A nanobody against ribosomal protein uS3c

An exposed β-strand offers backbone groups that water already satisfies, so a binder must replace those hydrogen bonds while fitting the greasy and charged side chains nearby. That is the problem at this site on the small ribosomal subunit protein uS3c from Cyanidioschyzon merolae. All structures here are computed, and every verdict on binding is a prediction from a modeled interface, not a measurement.

The target sequence: MGQKTHPVGFRLGITHTHQSHWFAHQYSKILQEDHAIRQLLRDYVLKAGIARIHILRKSHQIELELHLARPGILVGRSGLGLDNLRTQLQTKWPHLTWRISLVEVSNPDANAVLLAQWLAQQLEKRIAFRRAIRQAMARAQKVGVKGIKIQVSGRLNGAEIARSEWVRHGQIPLQTLRAPINYAIANAYTTYGVIGVKVWINPKH

The starting nanobody: QLQLVESGGGLVQAGGSMRLSCAASRNIDFGGQGWHRQAPGKQRELVAKIVGDTIIFADSVKGRFTISRDNTKNTVYLQMNSLKVEDTAVYYCAARDKDDNKDYWGQGTQVTVSS

A model of the two together, with the target as the first chain:
């Protein structure tokens, strides 16, 4: 559910009533299309470790900028994975041209989105939440983050009553409105319900 | 046997620019051609790569580096702008030949960014 919307919606809030209705209709179409694009990419989110999907719209062209940990999974042998992805996009939207650019995340264990996704996967595999948290903390500490906080909420280990537990290591100055704190959420869908995962990372630089 | 020849390295001041070239010994159907770098004591990391019409960048160079290819010369160029001291490394050209599915590497060229 990590969606990133085009900023067009913020500009539409100033228009007159019938102009607002027309802009709301166009905005709804754009949101539906963005959702479909993200759904097409969803199989790659966990495999390739997609941290961010930027969708830039021009006239009849869509530029996809994907930030991912393992671009080789998406690219495939000699680019065949990319060719397949481009074909799928062109087949579903034959009236558009597609530009794909990739950005490799240099330090995945210091990326809050990727760590939260990984942790949610561990919980879905029924790994005990304390063990999963320890493993996530160890991965972040090994790459030298200044601080990390992890919070899980829900029926932890299948408990009857939902609760929240958190663990923190290092410096997480949440009192200030500073850009350095990398924050993400992810959901683990278990047989006992949803477990919410929150990760805060204070990166090395 | 595919051979890759880098050129263009050297010393540059921080904030400056530098262009690297990588010429391939023959025309190949690329599975990807680009650049990696290795700073002392660190692992080799991706800098930029072209696969078909798709460009892949390391997040550390996005917006500062550009990569282009001249198919008539079998040459890939890395334009490095707004260079930082942390960009200091040996830069290696790399290519994957679709026909034999093998990775080929150049000898490397030193890029040193002084403050």
């Amino acid at each position: 559910m990590g969606q990133k919307t085009h900023p067009v919606g913020f500009r539409l809030g100033i228009t007159h009533t019938h102009q607002s209705h027309w802009f709301a209709h166009q905005y709804s179409k754009i949101l539906q299309e963005d959702h479909a694009i993200r759904q097409l990419l969803r199989d790659y989110v966990l495999k390739a470790g997609i941290a961010r999907i930027h969708i830039l719209r021009k006239s009849h062209q869509i530029e996809l900028e994907l930030h991912l940990a393992r671009p080789g999974i998406l690219v495939g042998r000699s680019g065949l994975g990319l060719d397949n992805l481009r074909t799928q996009l062109q087949t579903k939207w034959p009236h558009l041209t597609w530009r794909i650019s990739l950005v490799e995340v240099s330090n995945p264990d210091a990326n809050a989105v990727l760590l939260a996704q990984w942790l949610a996967q561990q919980l879905e595999k029924r790994i005990a939440f304390r063990r999963a948290i320890r493993q996530a903390m160890a991965r972040a500490q090994k790459v030298g983050v200044k601080g990390i906080k992890i919070q899980v909420s829900g029926r932890l280990n299948g408990a009857e009553i939902a609760r929240s537990e958190w663990v923190r290591h290092g410096q997480i100055p949440l009192q200030t409105l500073r850009a350095p704190i990398n924050y993400a959420i992810a959901n683990a869908y278990t047989t006992y319900g949803v477990i919410g995962v929150k990760v805060w990372i204070n990166p090395k630089h | 046997q595919l051979q890759l020849v880098e050129s263009g390295g050297g010393l540059v001041q921080a904030g400056g620019s530098m262009r690297l070239s990588c010429a391939a010994s023959r025309n190949i159907d690329f599975g990807g051609q680009g650049w990696h770098r290795q700073a002392p004591g660190k692992q080799r990391e991706l800098v930029a790569k072209i696969v078909g019409d798709t460009i892949i960048f390391a997040d550390s160079v996005k917006g500062r580096f550009t990569i282009s290819r001249d198919n008539t010369k079998n040459t890939v160029y890395l334009q490095m702008n707004s260079l930082k001291v942390e960009d200091t490394a040996v830069y290696y050209c790399a290519a994957r030949d679709k026909d034999d599915n093998k990775d080929y590497w150049g000898q490397g060229t030193q890029v040193t960014v002084s403050s």

Numbering runs sequentially along each chain, without an antibody scheme. Initially, the binder's CDR2 and adjoining framework pair with the target strand at L102 and E104, while binder V51 and T54 meet the neighboring helical surface. Each mutant is made from the working design, the best so far, and its substitutions are kept only if it improves on that design.

The first mutant combines G31→L, I56→L and D97→A. G31 in CDR1 grazes target S78, I56 rests on target L102, and D97 in CDR3 has no steady partner. The model suggests that the combination severely hinders recognition. It yields no reliable placement on the target, so no contacts explain the loss.

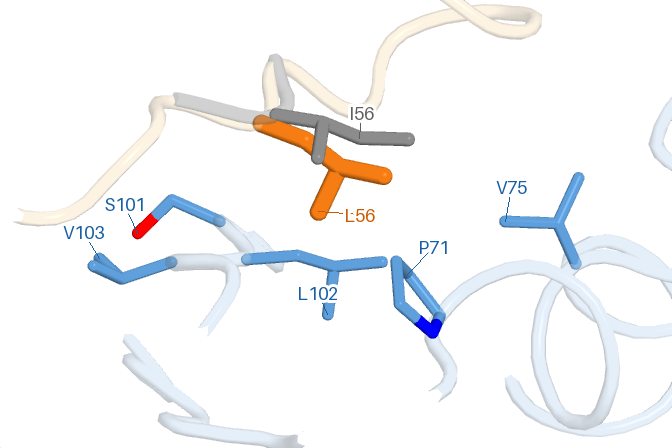
I56→L overlaid on the earlier pose near target P71, V75 and L102, with the old side chain gray, the new one orange and target residues blue. In every panel, a dashed line is a polar contact in that particular model; the text goes by what most predictions agree on, which may be fewer bonds.

Next come F57→L, K98→R and D100→T. The F57 backbone bonds to target L102 and E104, K98 lies against target S78, and D100 makes no lasting contact. These changes seem to hurt predicted binding badly. The complex is too uncertain to separate the CDR2 effect from that of CDR3.

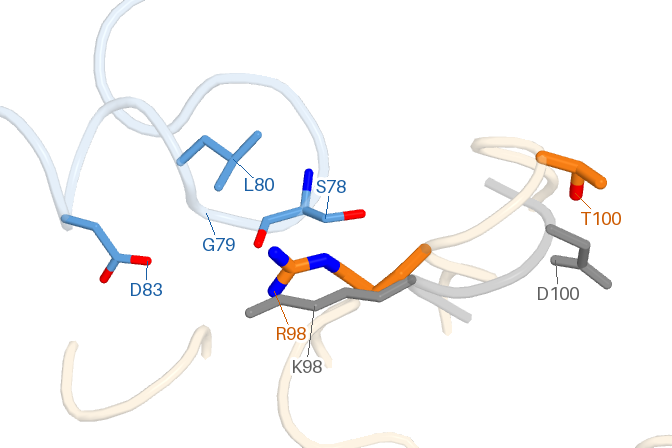
K98→R and D100→T overlaid on the earlier pose near target S78, G79, L80 and D83.

F57→H with K98→N replaces the same strand residue and the same neighbor of target S78. Predicted binding trails far behind that of the working design. No dependable pose emerges, and either polar replacement could be responsible.

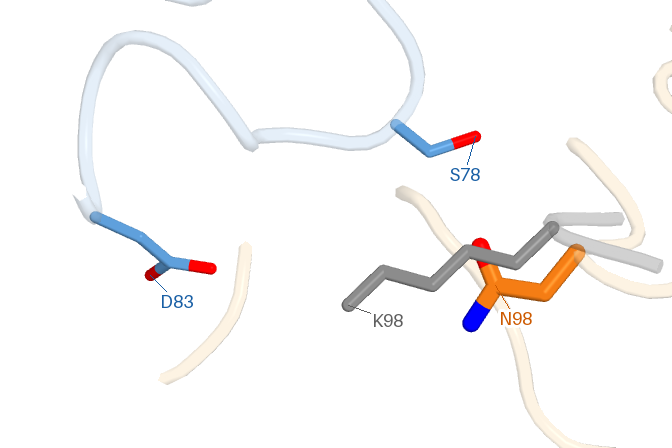
K98→N overlaid on the earlier pose beside target S78 and D83.

G31→Y, at the edge of target S78, is paired with T54→L. The threonine nestles among target L82, I100 and L102, hydrogen bonding to target R86 and the I100 backbone. Modeling suggests much poorer recognition, without a settled pose. Leucine has no hydroxyl to offer the arginine, a plausible cost, although the added tyrosine may also matter.

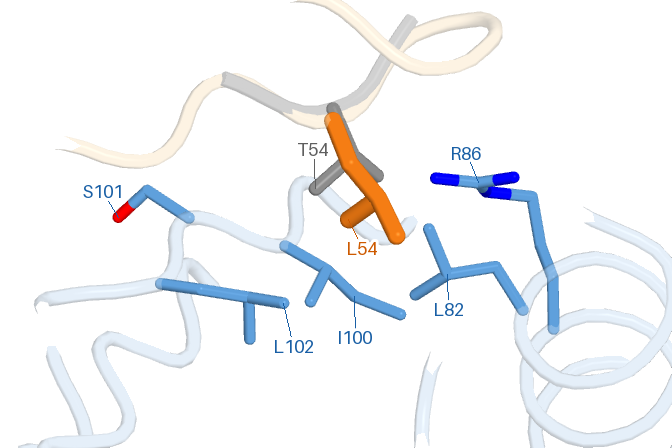
T54→L overlaid on the earlier pose among target L82, R86, I100 and L102.

F57→Y and K98→Y put tyrosines on the pairing strand and beside target S78. The pair appears very damaging to computed binding. With the nanobody's position unresolved, the cause remains open.

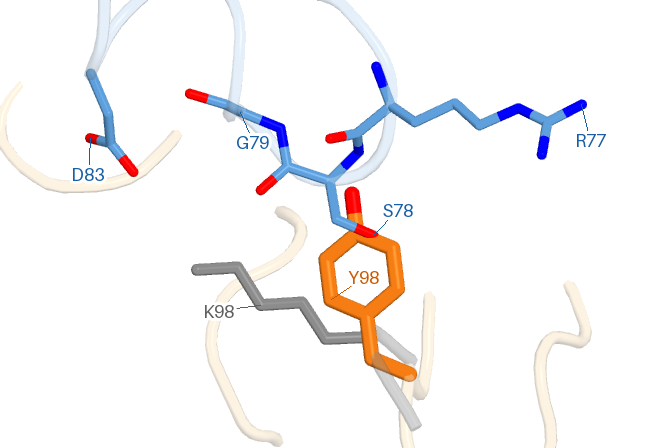
K98→Y overlaid on the earlier pose near target R77, S78 and D83.

I55→L and A58→G alter a residue whose backbone bonds to target L102 and one that skims target V103 and E104. Predicted binding surpasses that of the working design, and both substitutions are carried forward. L55 and G58 keep the same contacts, while binder N101 loses its hydrogen bond to target S78. The contacts do not explain the gain.

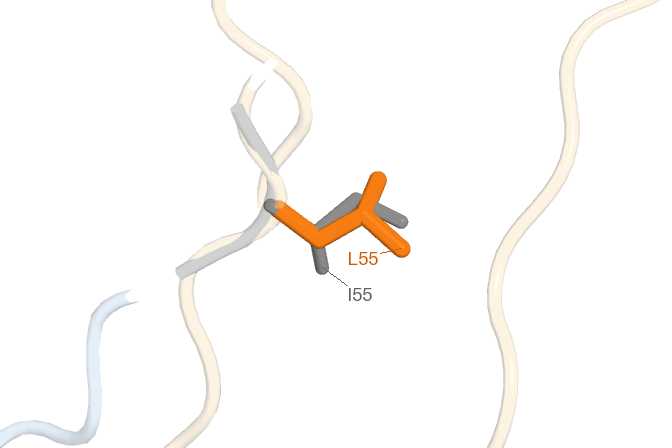
I55→L, with no target residue close enough to be drawn.

V51→S and I56→Y replace side chains that lean on target V75 and L82, and on target L102, respectively. The model points to sharply impaired recognition and cannot place the binder convincingly. Serine may cover too little of this hydrophobic patch, or tyrosine may crowd it.

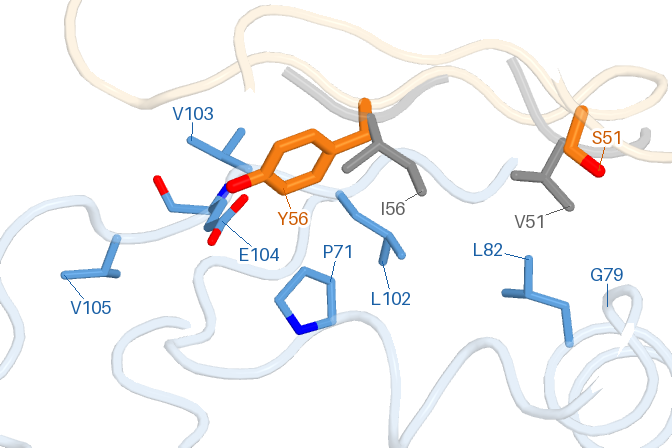
V51→S and I56→Y overlaid on the earlier pose near target P71, L82 and L102.

The next mutant carries D53→T, I56→K and G58→S. D53 brushes target R86, I56 covers target L102, and G58 lightly meets target V103 and E104. Together the changes seem to hurt predicted binding greatly, leaving no trustworthy pose. A lysine charge against a nonpolar surface is a reasonable suspect, though it is not tested alone.

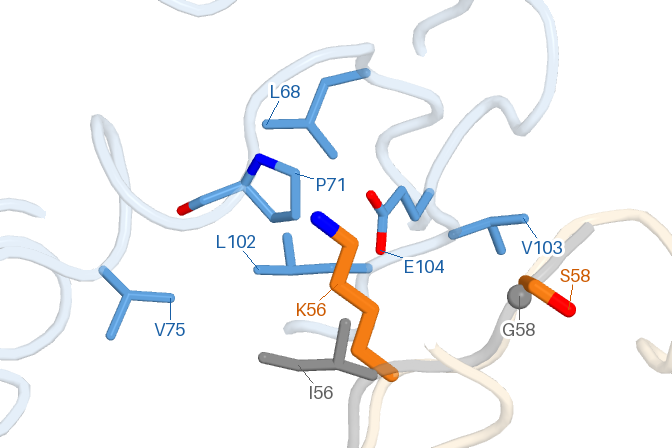
I56→K and G58→S overlaid on the earlier pose near target P71, V75, L102 and E104.

T54→S with L55→Y changes the partner of target R86 and the adjacent residue, which pairs with target L102. Modeled binding falls far short of the working design's, and the arrangement is uncertain. Serine retains a hydroxyl but lacks threonine's methyl group, which may help seat it against target L82, I100 and L102.

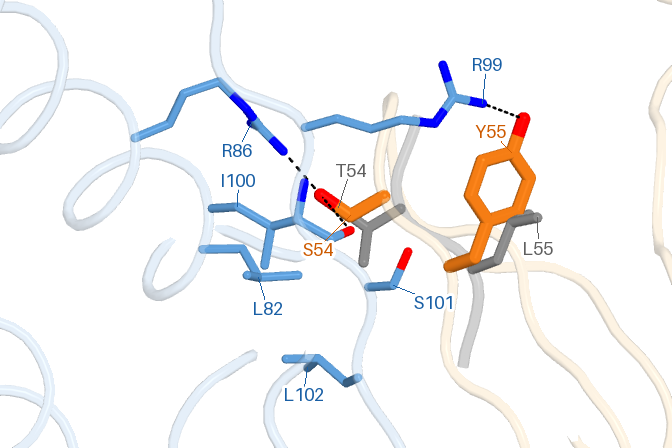
T54→S and L55→Y near target L82, R86, R99 and L102.

T54→V, L55→G and F57→L span the bond to target R86 and the pairing with target L102 and E104. The model suggests a large loss of recognition and finds no convincing complex. Valine keeps threonine's shape without its hydroxyl, and glycine can loosen a strand, so either might contribute.

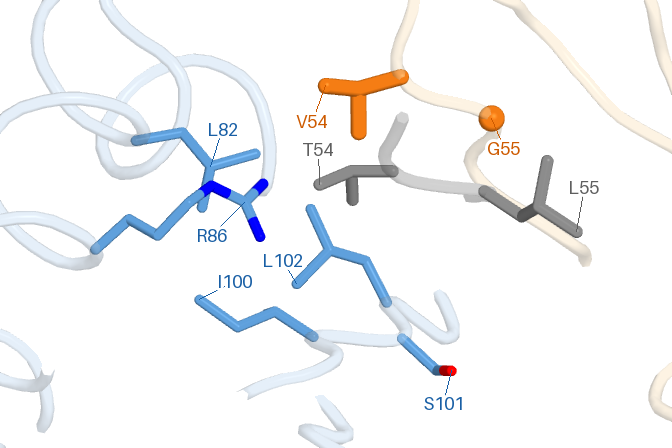
T54→V and L55→G near target L82, R86, I100 and L102.

T54→M, L55→I and G58→H again alter the partners of target R86 and L102, plus the light contact with target V103 and E104. This set looks very harmful to predicted binding, and no clear pose results. Isoleucine merely restores the starting residue, which makes methionine or histidine the likelier cause.

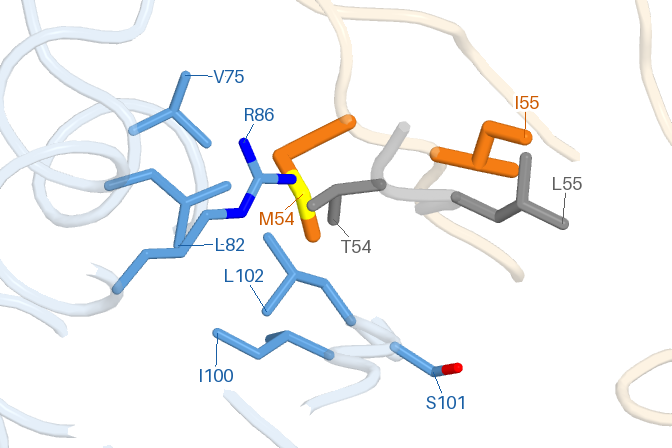
T54→M and L55→I near target V75, L82, R86 and L102.

I56→L, F57→Y and G58→A change consecutive residues running alongside target L102 to E104. Computed binding lags far behind that of the working design. There are no reliable contacts to inspect, but tyrosine at binder position 57 again accompanies a loss.

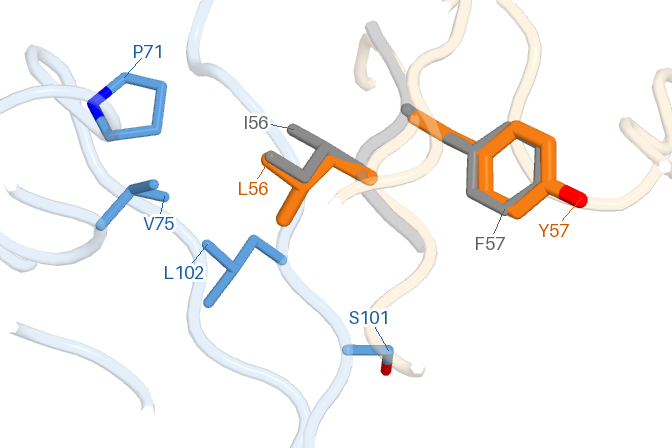
F57→Y and I56→L overlaid on the earlier pose near target P71, V75 and L102.

F57→W enlarges the residue paired with target L102 and E104, while K98→L replaces a lysine now only glancing off target S78. The model suggests that this hinders recognition. W57 keeps its backbone bonds, but the binder shifts: L98 meets target R77, T54 reaches target V75, and I56 reaches target P71. Meanwhile T54 loses target R86 and I100, and L55 loses its backbone bond to target L102. The new packing apparently fails to repay the lost interactions.

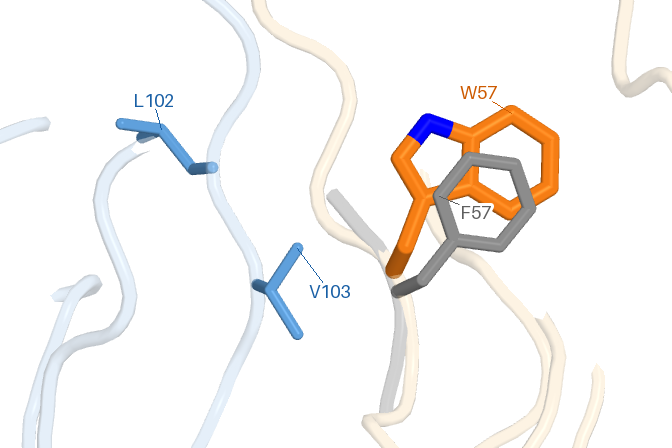
F57→W beside target L102 and V103.

T54→S now comes with N101→E. T54 holds target R86 amid its hydrophobic neighbors, whereas N101 only grazes target R77 and S78. The pair seems to weaken predicted binding greatly. S54 touches target V75 in place of threonine's partners, E101 has no steady contact, and binder D59 loses its packing against target E104. This suggests that a hydroxyl alone is insufficient at position 54, though the glutamate may share the blame.

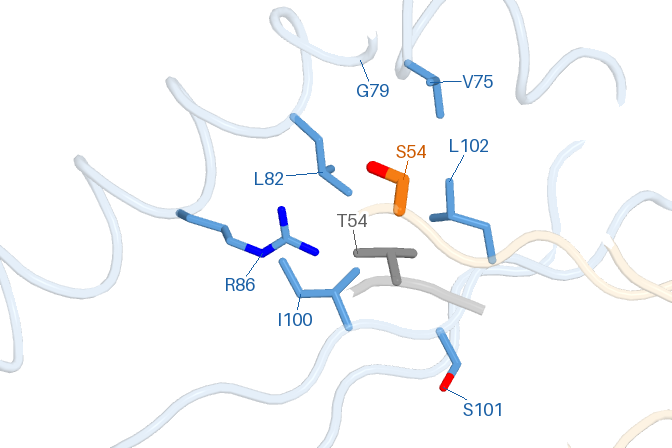
T54→S among target V75, L82, R86, I100 and L102.

V51→I, I56→L and F57→L change the cover over target V75, L82 and L102 and the residue paired with target L102 and E104. Predicted binding exceeds that of the working design, so all three are kept. I51 retains valine's partners, L57 preserves the backbone bonds, and L56 adds target P71. A closer hydrophobic fit may explain the gain. Both leucines also appeared in losing mutants, so their value seems to depend on the surrounding sequence.

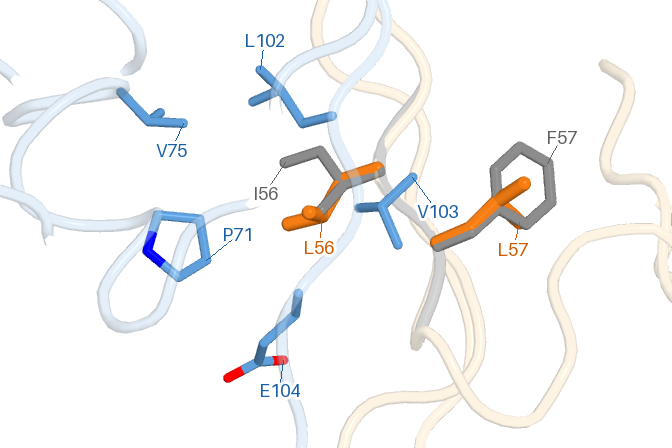
I56→L and F57→L near target P71, V75, L102 and E104.

L55→V, L56→M and L57→T replace the leucines paired with the target strand and the one between them, which touches target P71 and L102. Modeling indicates much weaker recognition, with no secure placement. Valine and threonine generally favor strands, so strand propensity alone appears insufficient.

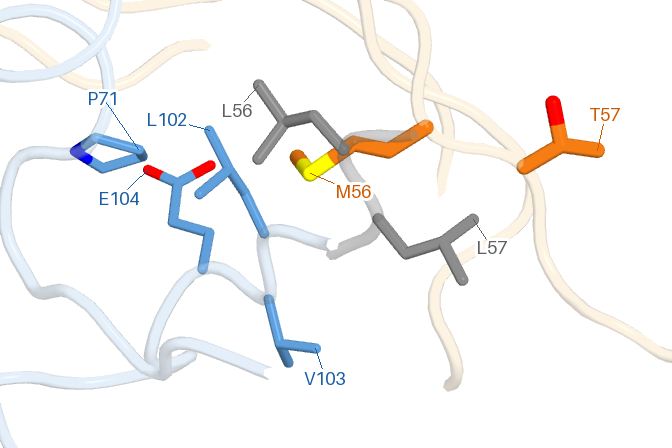
L56→M and L57→T near target P71, L102, V103 and E104.

L57→Y and G58→A alter the backbone partner of target L102 and E104 and its lightly contacting neighbor. They seem to hurt modeled binding severely, and the pose is unresolved. Alanine was compatible with the starting complex, so suspicion falls more on tyrosine.

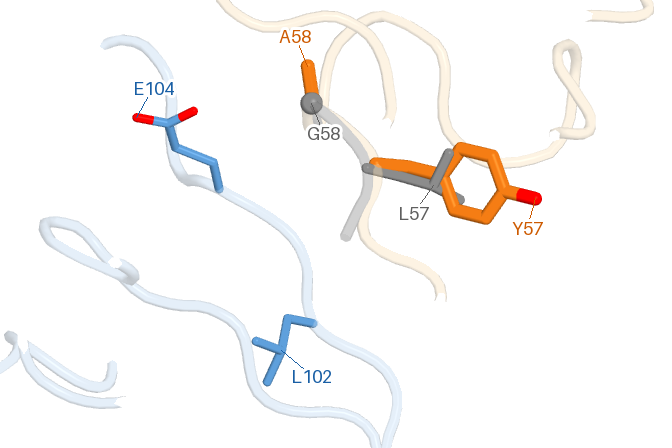
L57→Y and G58→A overlaid on the earlier pose beside target L102 and E104.

F30→Y, L55→Y and G58→R change a residue grazing target S78, one bonded to the target L102 backbone, and one skimming target V103 and E104. Predicted binding surpasses that of the working design, and the set is adopted. Y30 and Y55 keep the earlier contacts, while R58 settles against target S106 and binder K62 loses some packing against target E65. Arginine's reach may help, but its contribution cannot be separated from that of the tyrosines.

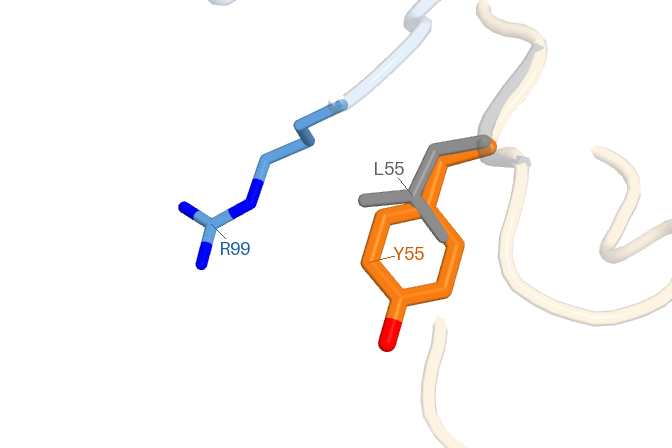
L55→Y beside target R99.

This last mutant is the best overall, with predicted binding far better than that of the start. Its net substitutions are F30→Y, V51→I, I55→Y, I56→L, F57→L and A58→R.

The final sequence: QLQLVESGGGLVQAGGSMRLSCAASRNIDYGGQGWHRQAPGKQRELVAKIIGDTYLLRDSVKGRFTISRDNTKNTVYLQMNSLKVEDTAVYYCAARDKDDNKDYWGQGTQVTVSS

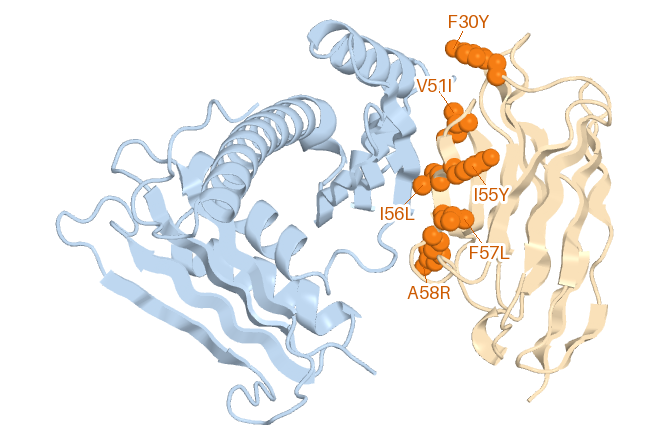
The final complex, with the target pale blue, the binder pale orange and side chains that differ from the start as orange spheres.

The predictions favor a binder that extends the target's sheet, with the backbones of positions 55, 57 and 59 bonding to target L102 and E104. The framework takes part in the confidently modeled final interface: D59 also bonds to target S106, K62 forms a salt bridge with target E65, and L46 lies against target E104. These three were never varied. CDR3 adds a hydrogen bond from N101 to target S78.

Beside the strand, the predictions favor aliphatic side chains at binder positions 51 and 56 to cover target P71, V75, L82 and L102, and threonine at 54 to combine hydrophobic contact with a bond to target R86. Leucine or tyrosine can serve at 55, phenylalanine or leucine at 57, and arginine at 58 can reach target S106. Because substitutions always came in groups, the cautions are inferences: avoid replacing T54, putting serine at 51, introducing charge or aromatic bulk at 56, or using tyrosine at 57.